Interviewer: The target is a papain-like cysteine peptidase from Acetobacter.

Target sequence: MDKIAVNTERFENIGDNCEFGFVKRALGDENGGLLRWARSSPQALIKGLNQRFEGLYAFENLSPFWDNVTQDTLYGFCFHTHMLSKNGQWCESEERRRELYRPEKEKIDYLVEKFMQRLADPSAIFVYKCNENIRHDDAEQLSQTLARHGRARLLAVRHTEDQSLIGHVRQEGAYLAGYLDHFAPYSQSDQFSPLWESVLGEALVAPRVTP

Starting minibinder: SSNEKVKKLLQEAQKVTSQTDDAIKNYADKLTIEQMKKMIKTLKELLKKLLDMLANNPELTDPQRFSITFFINMSKDLLNKLKKLIEKRKKQQQ

Structure prediction before any mutation:
Amino acid sequence: MDKIAVNTERFENIGDNCEFGFVKRALGDENGGLLRWARSSPQALIKGLNQRFEGLYAFENLSPFWDNVTQDTLYGFCFHTHMLSKNGQWCESEERRRELYRPEKEKIDYLVEKFMQRLADPSAIFVYKCNENIRHDDAEQLSQTLARHGRARLLAVRHTEDQSLIGHVRQEGAYLAGYLDHFAPYSQSDQFSPLWESVLGEALVAPRVTP
Amino acid sequence: SSNEKVKKLLQEAQKVTSQTDDAIKNYADKLTIEQMKKMIKTLKELLKKLLDMLANNPELTDPQRFSITFFINMSKDLLNKLKKLIEKRKKQQQ
């Protein structure tokens, strides 16, 4: 089966997409992205988009979360970080954490700029999934929020036991819904379904439903 | 206060899941069935607290709900790993 590497550039990671980040890696795509390795809720995304991510990753808003993951308490996003924590406590002094933080903040600011540029790109497809499956109302609201910034599309991916949906994409209200047979466990995000390629392929050719 | 109860629960969740994950990653071949059963009991108690917090507190903020959901999923994943290790160890003892 041929890889979809030539078309992966159209997909932007959102949601709890460590899994999708690994999918893109397996297809040869190592490009960075603001949320490629982050954990994002629909509510955090809606707030972030509405505020254009103002204040994201400010040092005073970062809390220890789990190992090499920090939570931005202003929005709720979780990001990987070199500021390690254990048992809910930072491992390093504030001075050391500020040294580790500074290049991370610079990178986040750059990636926010690039992310906002992608919102205006009508060829871009923003991919959201979470292992609990995104609710229809959340996907609808997220899609409407994206639409305020341009014509980029939302692909919401869910797992299901319905064999007629697995591997396929369909228009559901304002967003594309893709269906898989399973998602990877949170602790093993690289154990993703091989059917991701089928879903991404169908999303790339899905007709637009616009008045 | 309600916020203090959530903070305390999240700190417990961070500790329990991190310690369990470290033990599996670093000592899987040395963990006894009894040690793994104790870890399972602790994770199940934590999972119940997390689910109860989510179900019974409509005033939770979005970041709080997101954090609770993360630890629910992590706890379930760790439980599955421990159950598989116990099953493997029982077959090795027969």

All structures and binding effects here are computed estimates that only experiments could confirm.

Does D77L in the binder help or hurt?

Designer: It hurts predicted binding. In the starting design, Asp77 on helix 3 rests against the target's Pro185 and Ser187 and hydrogen-bonds to the backbone of Tyr186 and Ser187. With leucine, the binder cannot be placed reliably. Leucine's side chain makes no hydrogen bonds, so a polar anchor on this target loop is probably lost.

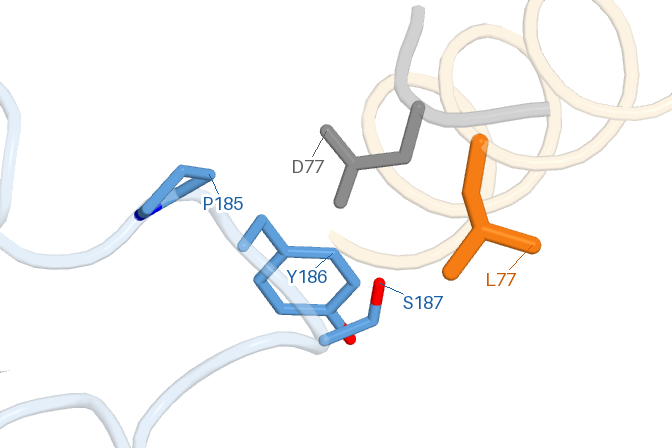
D77L beside target Pro185, Tyr186 and Ser187, with the old side chain in gray, the new one in orange and target residues in blue. These views use one predicted model apiece and draw its polar contacts as dashes; the description keeps to bonds found in a majority of the models.

Interviewer: Would ordering D77N give me a better binder than I have now?

Designer: No, a worse one is predicted, again with an uncertain bound position. Asparagine is about the size of aspartate but neutral, which suggests that the charged carboxylate matters for holding the target backbone. The starting design remains the current lead.

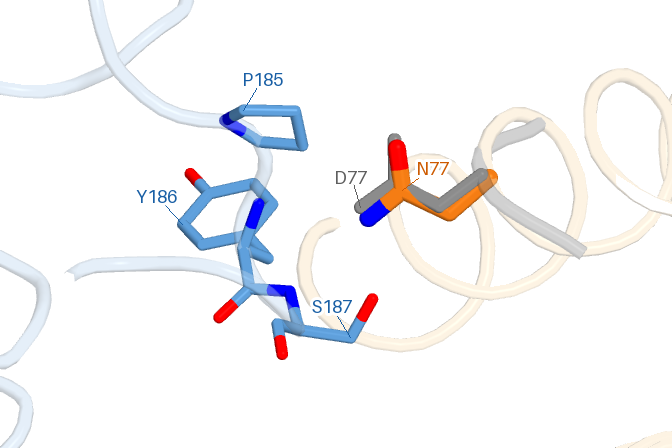
D77N beside target Pro185, Tyr186 and Ser187.

Interviewer: Characterise the binding outcome of F66D.

Designer: Predicted binding is impaired. Phe66, on the binder's helix 3, lies across the target's Arg39, Ser40 and Ser41. Aspartate could in principle pair with that arginine, but no dependable arrangement emerges. This loop seems to prefer a broad ring to a small charged group.

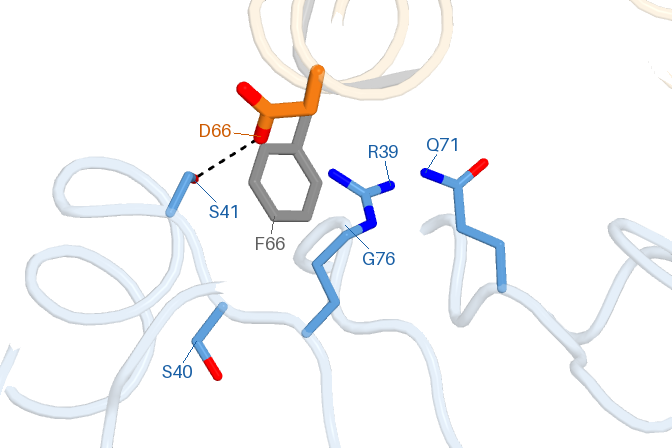
F66D with target Arg39, Ser40, Ser41, Gln71 and Gly76.

Interviewer: Rank K81R against the current lead: which binds the target more strongly?

Designer: The variant is predicted to be far stronger, and becomes the current lead. At this helix 3 position, both lysine and arginine hydrogen-bond to target Ser187 and touch Gln188. Elsewhere, binder Gln11 meets target Gly88, while binder Gln14 gains contact with target Trp66 and trades backbone hydrogen bonds with Pro64 and Phe65 for one with Gly88. Binder Asp77 loses its bond to the Ser187 backbone. Arginine's broad tip may offer better bonding geometry, but the contacts do not clearly explain so large a gain.

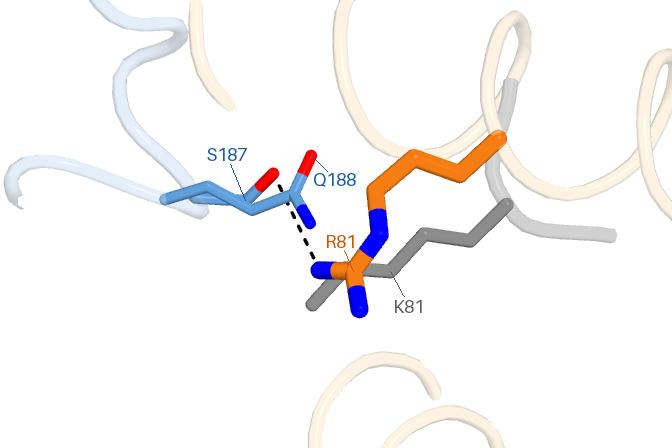
K81R beside target Ser187 and Gln188.

Interviewer: Does D21Y help or hurt?

Designer: It helps, by the prediction. Asp21 on the binder's helix 1 only grazes the target's Trp66 and Ser187, whereas tyrosine settles against both. Binder Arg81 also gains a hydrogen bond to the Ser187 backbone. The larger ring probably fills space beside the tryptophan that aspartate leaves open. D21Y joins K81R in the current lead.

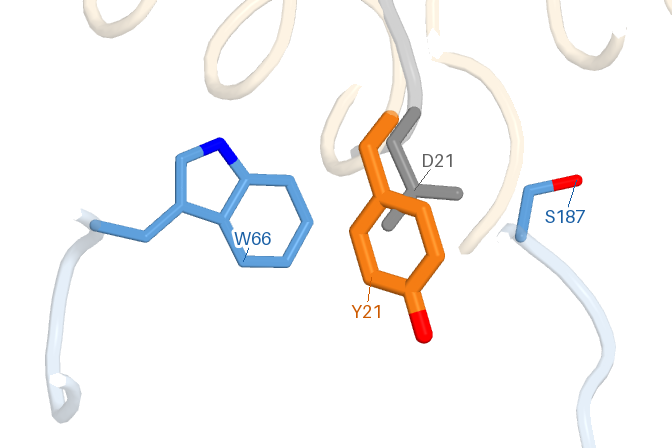
D21Y with target Trp66 and Ser187.

Interviewer: Would ordering F71V give me a better binder?

Designer: No, expect a worse one. Phe71 on the binder's helix 3 sits against the target's Phe65 and Trp66, while valine keeps no lasting contact with the target. Binder Gln14 also shifts a hydrogen bond from the backbone of target Gly88 to that of Phe65. Being hydrophobic is apparently not enough: the side chain has to reach the aromatic pair.

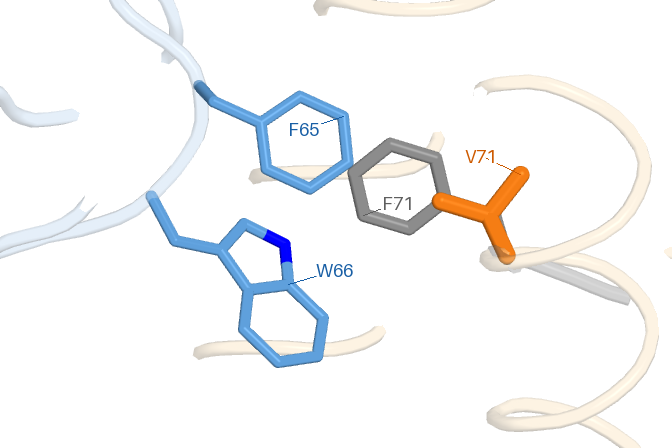
F71V with target Phe65 and Trp66.

Interviewer: How would you characterise the outcome of Q14Y?

Designer: Computed binding is severely impaired. Gln14 on the binder's helix 1 touches target Phe65 and Trp66 and hydrogen-bonds to Ser85 and the Gly88 backbone. Tyrosine touches Trp66 and Asn87 but makes neither bond. Nearby, binder Lys15 loses target Asn87 and binder Thr17 loses its bond to Trp66. Helix 3 gains some contacts, though its Asn73 lets go of target Glu132. The rigid ring probably disrupts a polar network that glutamine fits.

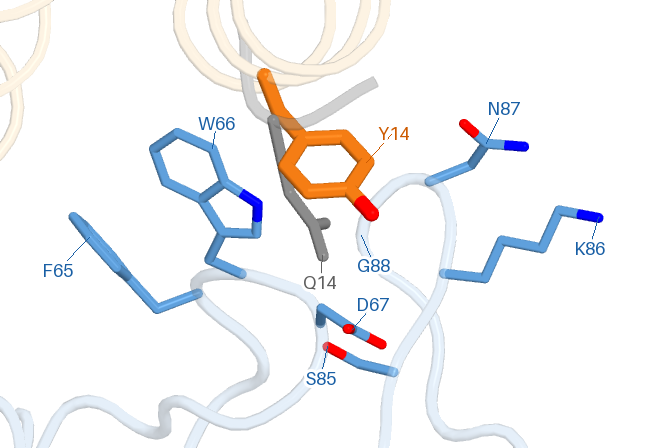
Q14Y among target Phe65, Trp66, Asp67 and the loop from Ser85 to Gly88.

Interviewer: Which binds more strongly, N73D or the current lead?

Designer: The current lead, by a wide predicted margin. Asn73 on the binder's helix 3 hydrogen-bonds to target Glu132 and leans on Tyr186. Aspartate still touches Tyr186 and even bonds to it, but puts a negative charge beside Glu132. Binder Phe70 also loses contact with Tyr186. Repulsion between the carboxylates is the likely cost.

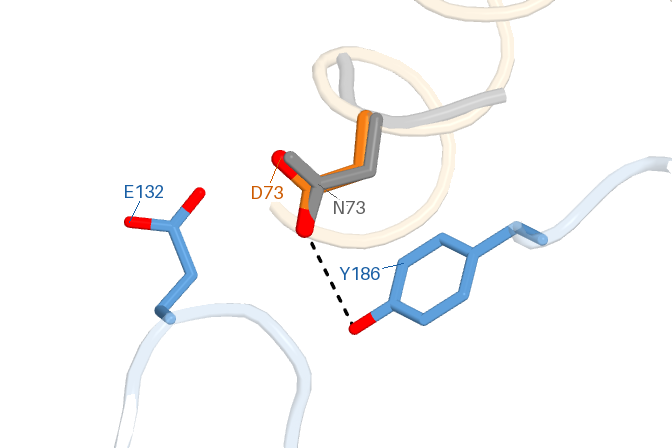
N73D beside target Glu132 and Tyr186.

Interviewer: Does Q14R help or hurt?

Designer: It is predicted to hurt. Arginine lies against target Phe65 and Gly88 but lacks glutamine's Trp66 contact and its hydrogen bonds to Ser85 and Gly88. Binder Arg81 also loses its bond to the target's Ser187 backbone. Both replacements at position 14 give up the same loop bonds, suggesting that glutamine's length and amide suit this spot.

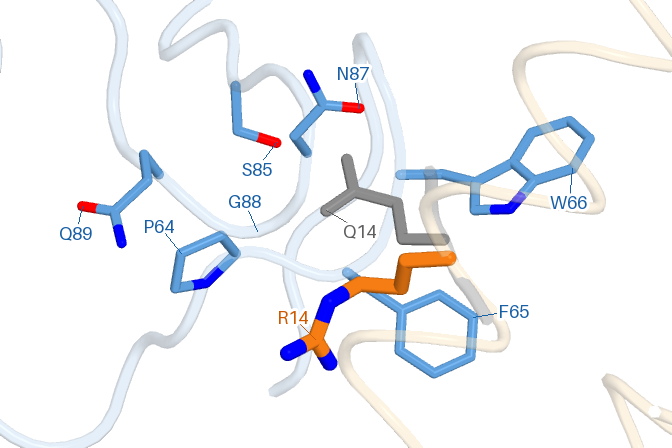
Q14R among target residues including Phe65, Trp66, Ser85 and Gly88.

Interviewer: Would I get a better binder by ordering F66P?

Designer: No, a much worse one, according to the prediction. Proline's backbone hydrogen-bonds to target Arg39, but of the three target residues that phenylalanine covers, it lies against only Ser41. New contacts from binder Ser67 to target Phe65 and binder Asn73 to target Tyr186 do not compensate. As with aspartate, losing the aromatic ring probably matters, and proline may also strain helix 3.

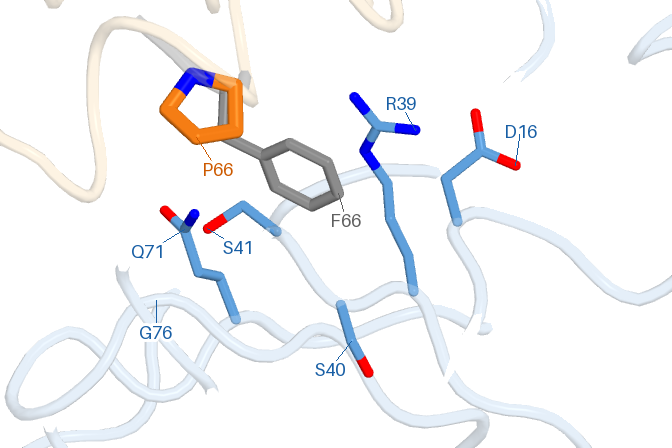
F66P with target residues including Arg39, Ser40 and Ser41.

Interviewer: Characterise the binding outcome of S67A.

Designer: Modelled binding improves. Ser67 on the binder's helix 3 hydrogen-bonds to target Gln71; alanine instead nestles against Phe65. Binder Gln14 gains a bond to the target's Ser85 backbone and binder Pro63 reaches target Thr73, while binder Asn73 and Arg81 lose their respective bonds to Glu132 and the Ser187 backbone. A methyl group probably suits this aromatic neighbourhood better than a hydroxyl, which is costly to take out of water. The current lead now carries S67A too.

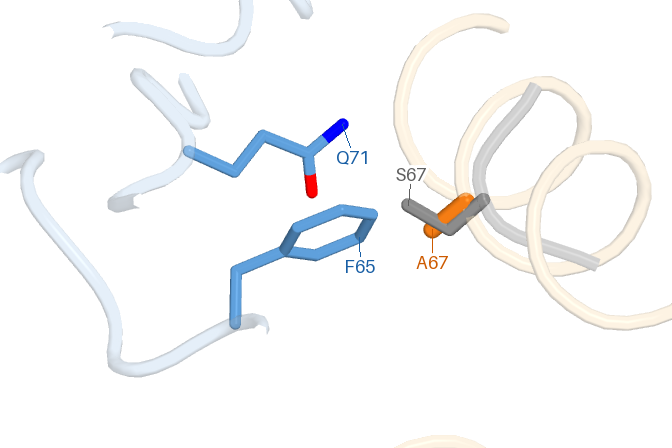
S67A with target Phe65 and Gln71.

Interviewer: Rank N73Y against the current lead.

Designer: They look equivalent in the prediction. Binder Asn73 now touches only target Tyr186, and tyrosine adds contact with Glu132 to no evident benefit. The position seems to have room for a large neutral residue, which supports charge as the trouble with aspartate. Asn73 stays.

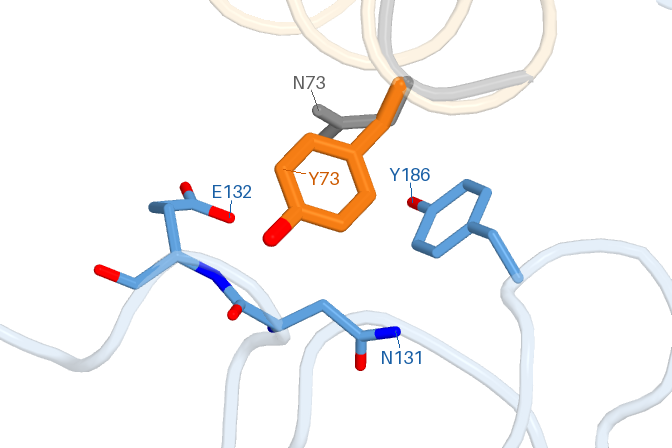
N73Y beside target Asn131, Glu132 and Tyr186.

Interviewer: Does D62V help or hurt?

Designer: It hurts computed binding. Asp62 on the binder's helix 3 touches target Gln43, and valine touches both Gln43 and Ala44. Over on helix 1, however, Gln11 loses target Gly88, Tyr21 loses target Ser187, and Gln14 moves a bond from the target backbone at Ser85 to Phe65. A branched, nonpolar residue here may seat the binder less well despite the added local contact.

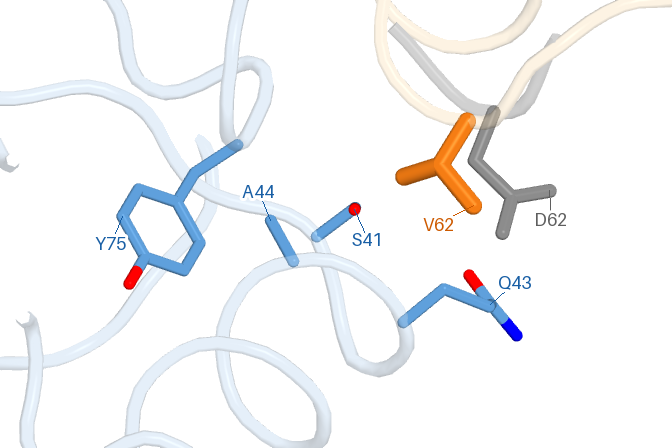
D62V with target Ser41, Gln43, Ala44 and Tyr75.

Interviewer: Would ordering D62N give me a better binder?

Designer: No, an equivalent one is expected. Asparagine meets target Gln43 just as aspartate does. Taken with valine, this suggests that a small polar side chain matters more here than a negative charge. The current lead keeps Asp62.

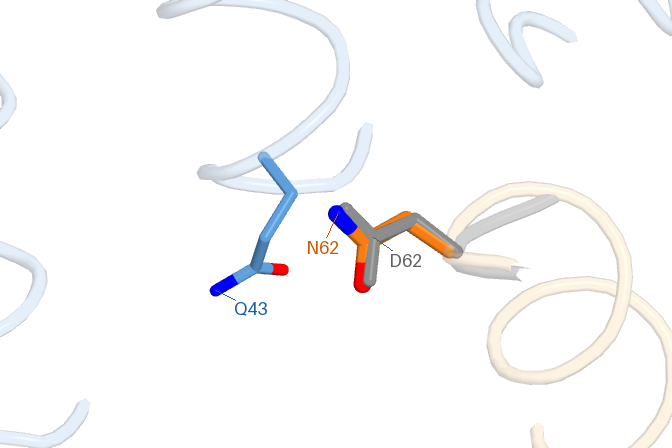
D62N beside target Gln43.

Interviewer: What is the binding outcome of T17D?

Designer: Predicted binding is essentially unchanged. Thr17 on the binder's helix 1 hydrogen-bonds to target Trp66, whereas aspartate simply rests against it. Binder Ser18 loses a bond to target Asp67, and binder Asn73 regains one to target Glu132. These shifts may roughly cancel, and Thr17 is retained.

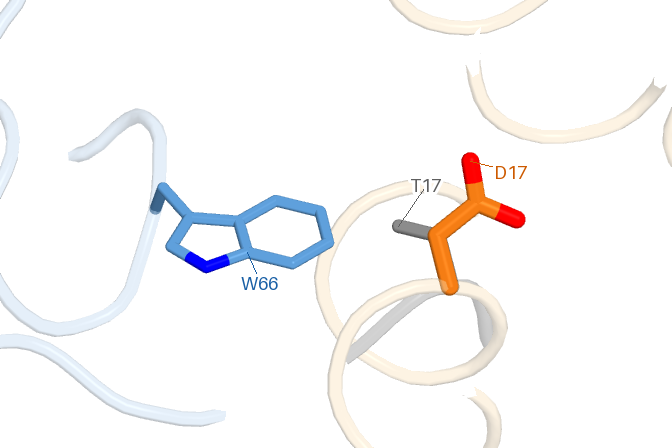
T17D beside target Trp66.

Interviewer: Between E59D and the current lead, which binds more strongly?

Designer: Neither; the predictions are about level. Position 59 lies in a binder loop, where neither glutamate nor aspartate keeps contact with the target. Shortening the side chain while preserving its charge presumably leaves the interface alone, and the change is not carried forward.

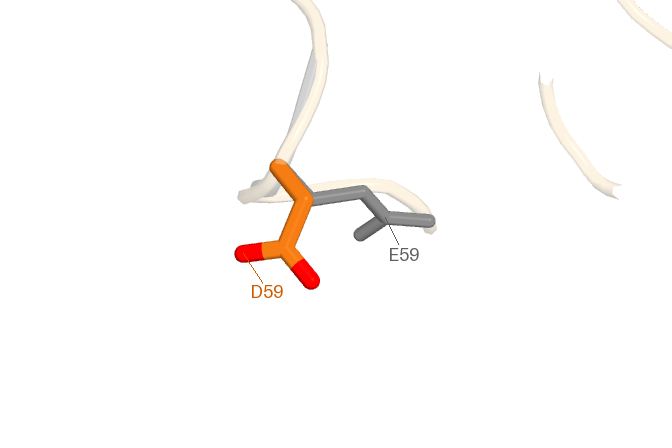
E59D, with no target residue near enough to be shown.

Interviewer: Does R81Q help or hurt?

Designer: Neither, as modelled. Like arginine, glutamine hydrogen-bonds to target Ser187 and touches Gln188. Binder Gln14 gains a bond to target Asp67 and binder Leu78 meets Ser187, while binder Phe70 loses target Tyr186 and binder Asp77 loses a bond to the Ser187 backbone. Positive charge therefore seems unnecessary. Arginine and glutamine both end in flat hydrogen-bonding groups, which might distinguish them from lysine. Arg81 stays.

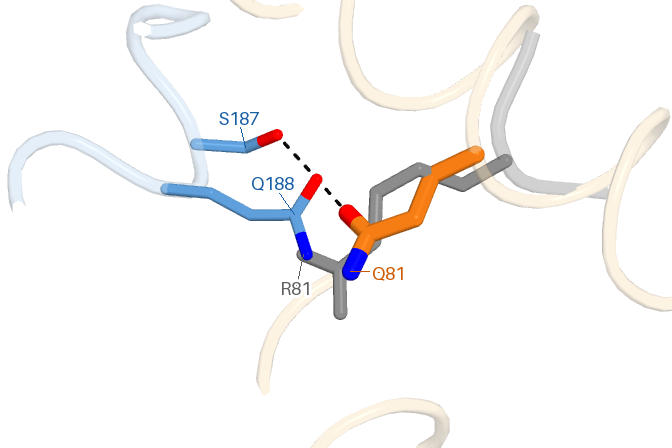
R81Q beside target Ser187 and Gln188.

Interviewer: Would ordering R81F improve on the binder I have now?

Designer: No, it is predicted to be worse. Phenylalanine cannot supply arginine's hydrogen bond to target Ser187 and finds no stable contact of its own. Binder Asp77 also loses its hold on target Tyr186 and the Ser187 backbone. This edge of the site appears to need a polar partner, so the change is left out.

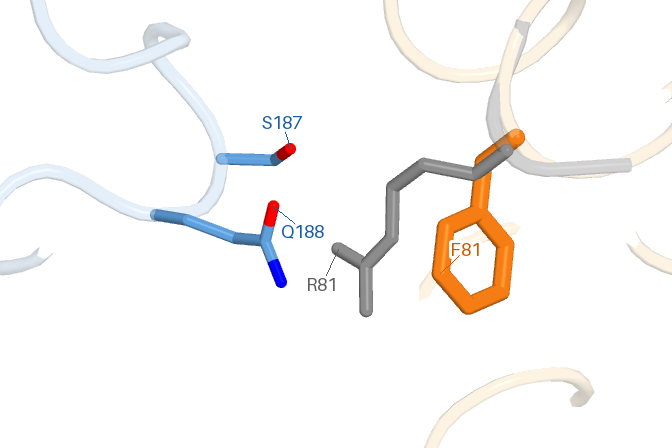
R81F beside target Ser187 and Gln188.

Interviewer: Which design ranks best overall?

Designer: The one combining D21Y, S67A and K81R. Its predicted binding is far better than the starting design's, and its interface is modelled with confidence.

Its sequence is: SSNEKVKKLLQEAQKVTSQTYDAIKNYADKLTIEQMKKMIKTLKELLKKLLDMLANNPELTDPQRFAITFFINMSKDLLNRLKKLIEKRKKQQQ

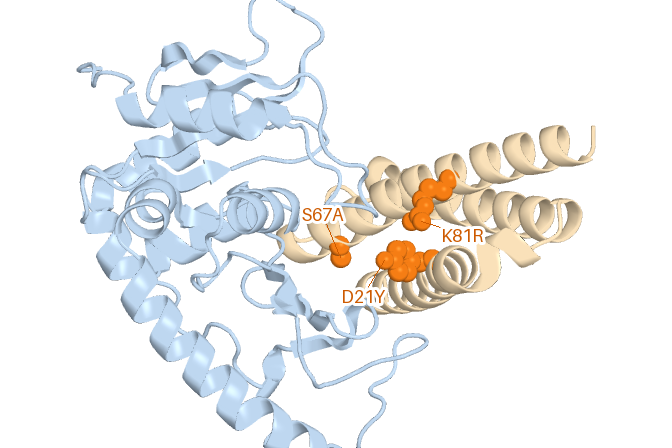
The whole final complex, with the target in pale blue, the binder in pale orange and the side chains that differ from the start as orange spheres.

Interviewer: What does this target want from a binder?

Designer: The predictions favor close, largely hydrophobic coverage of the target's Phe65 and Trp66. On the binder, that means aromatic rings at 21 and 71 and a small nonpolar residue at 67. Binder Phe70 and Met74 also cover this patch, though no variant tests them. Another ring, at binder position 66, spans the target loop from Arg39 to Ser41.

Around that core, they favor well-fitted polar groups: glutamine at 14 for the target's Ser85 and Gly88, aspartate at 77 for the target backbone around Ser187, and arginine or glutamine at 81 for Ser187 and Gln188. Position 62 accepts aspartate or asparagine, 73 asparagine or tyrosine, and 17 threonine or aspartate.

They argue against a negative charge beside target Glu132, against shrinking the binder's rings at 66 and 71, against bulkier residues at 14, and against hydrophobic replacements at 62, 77 and 81.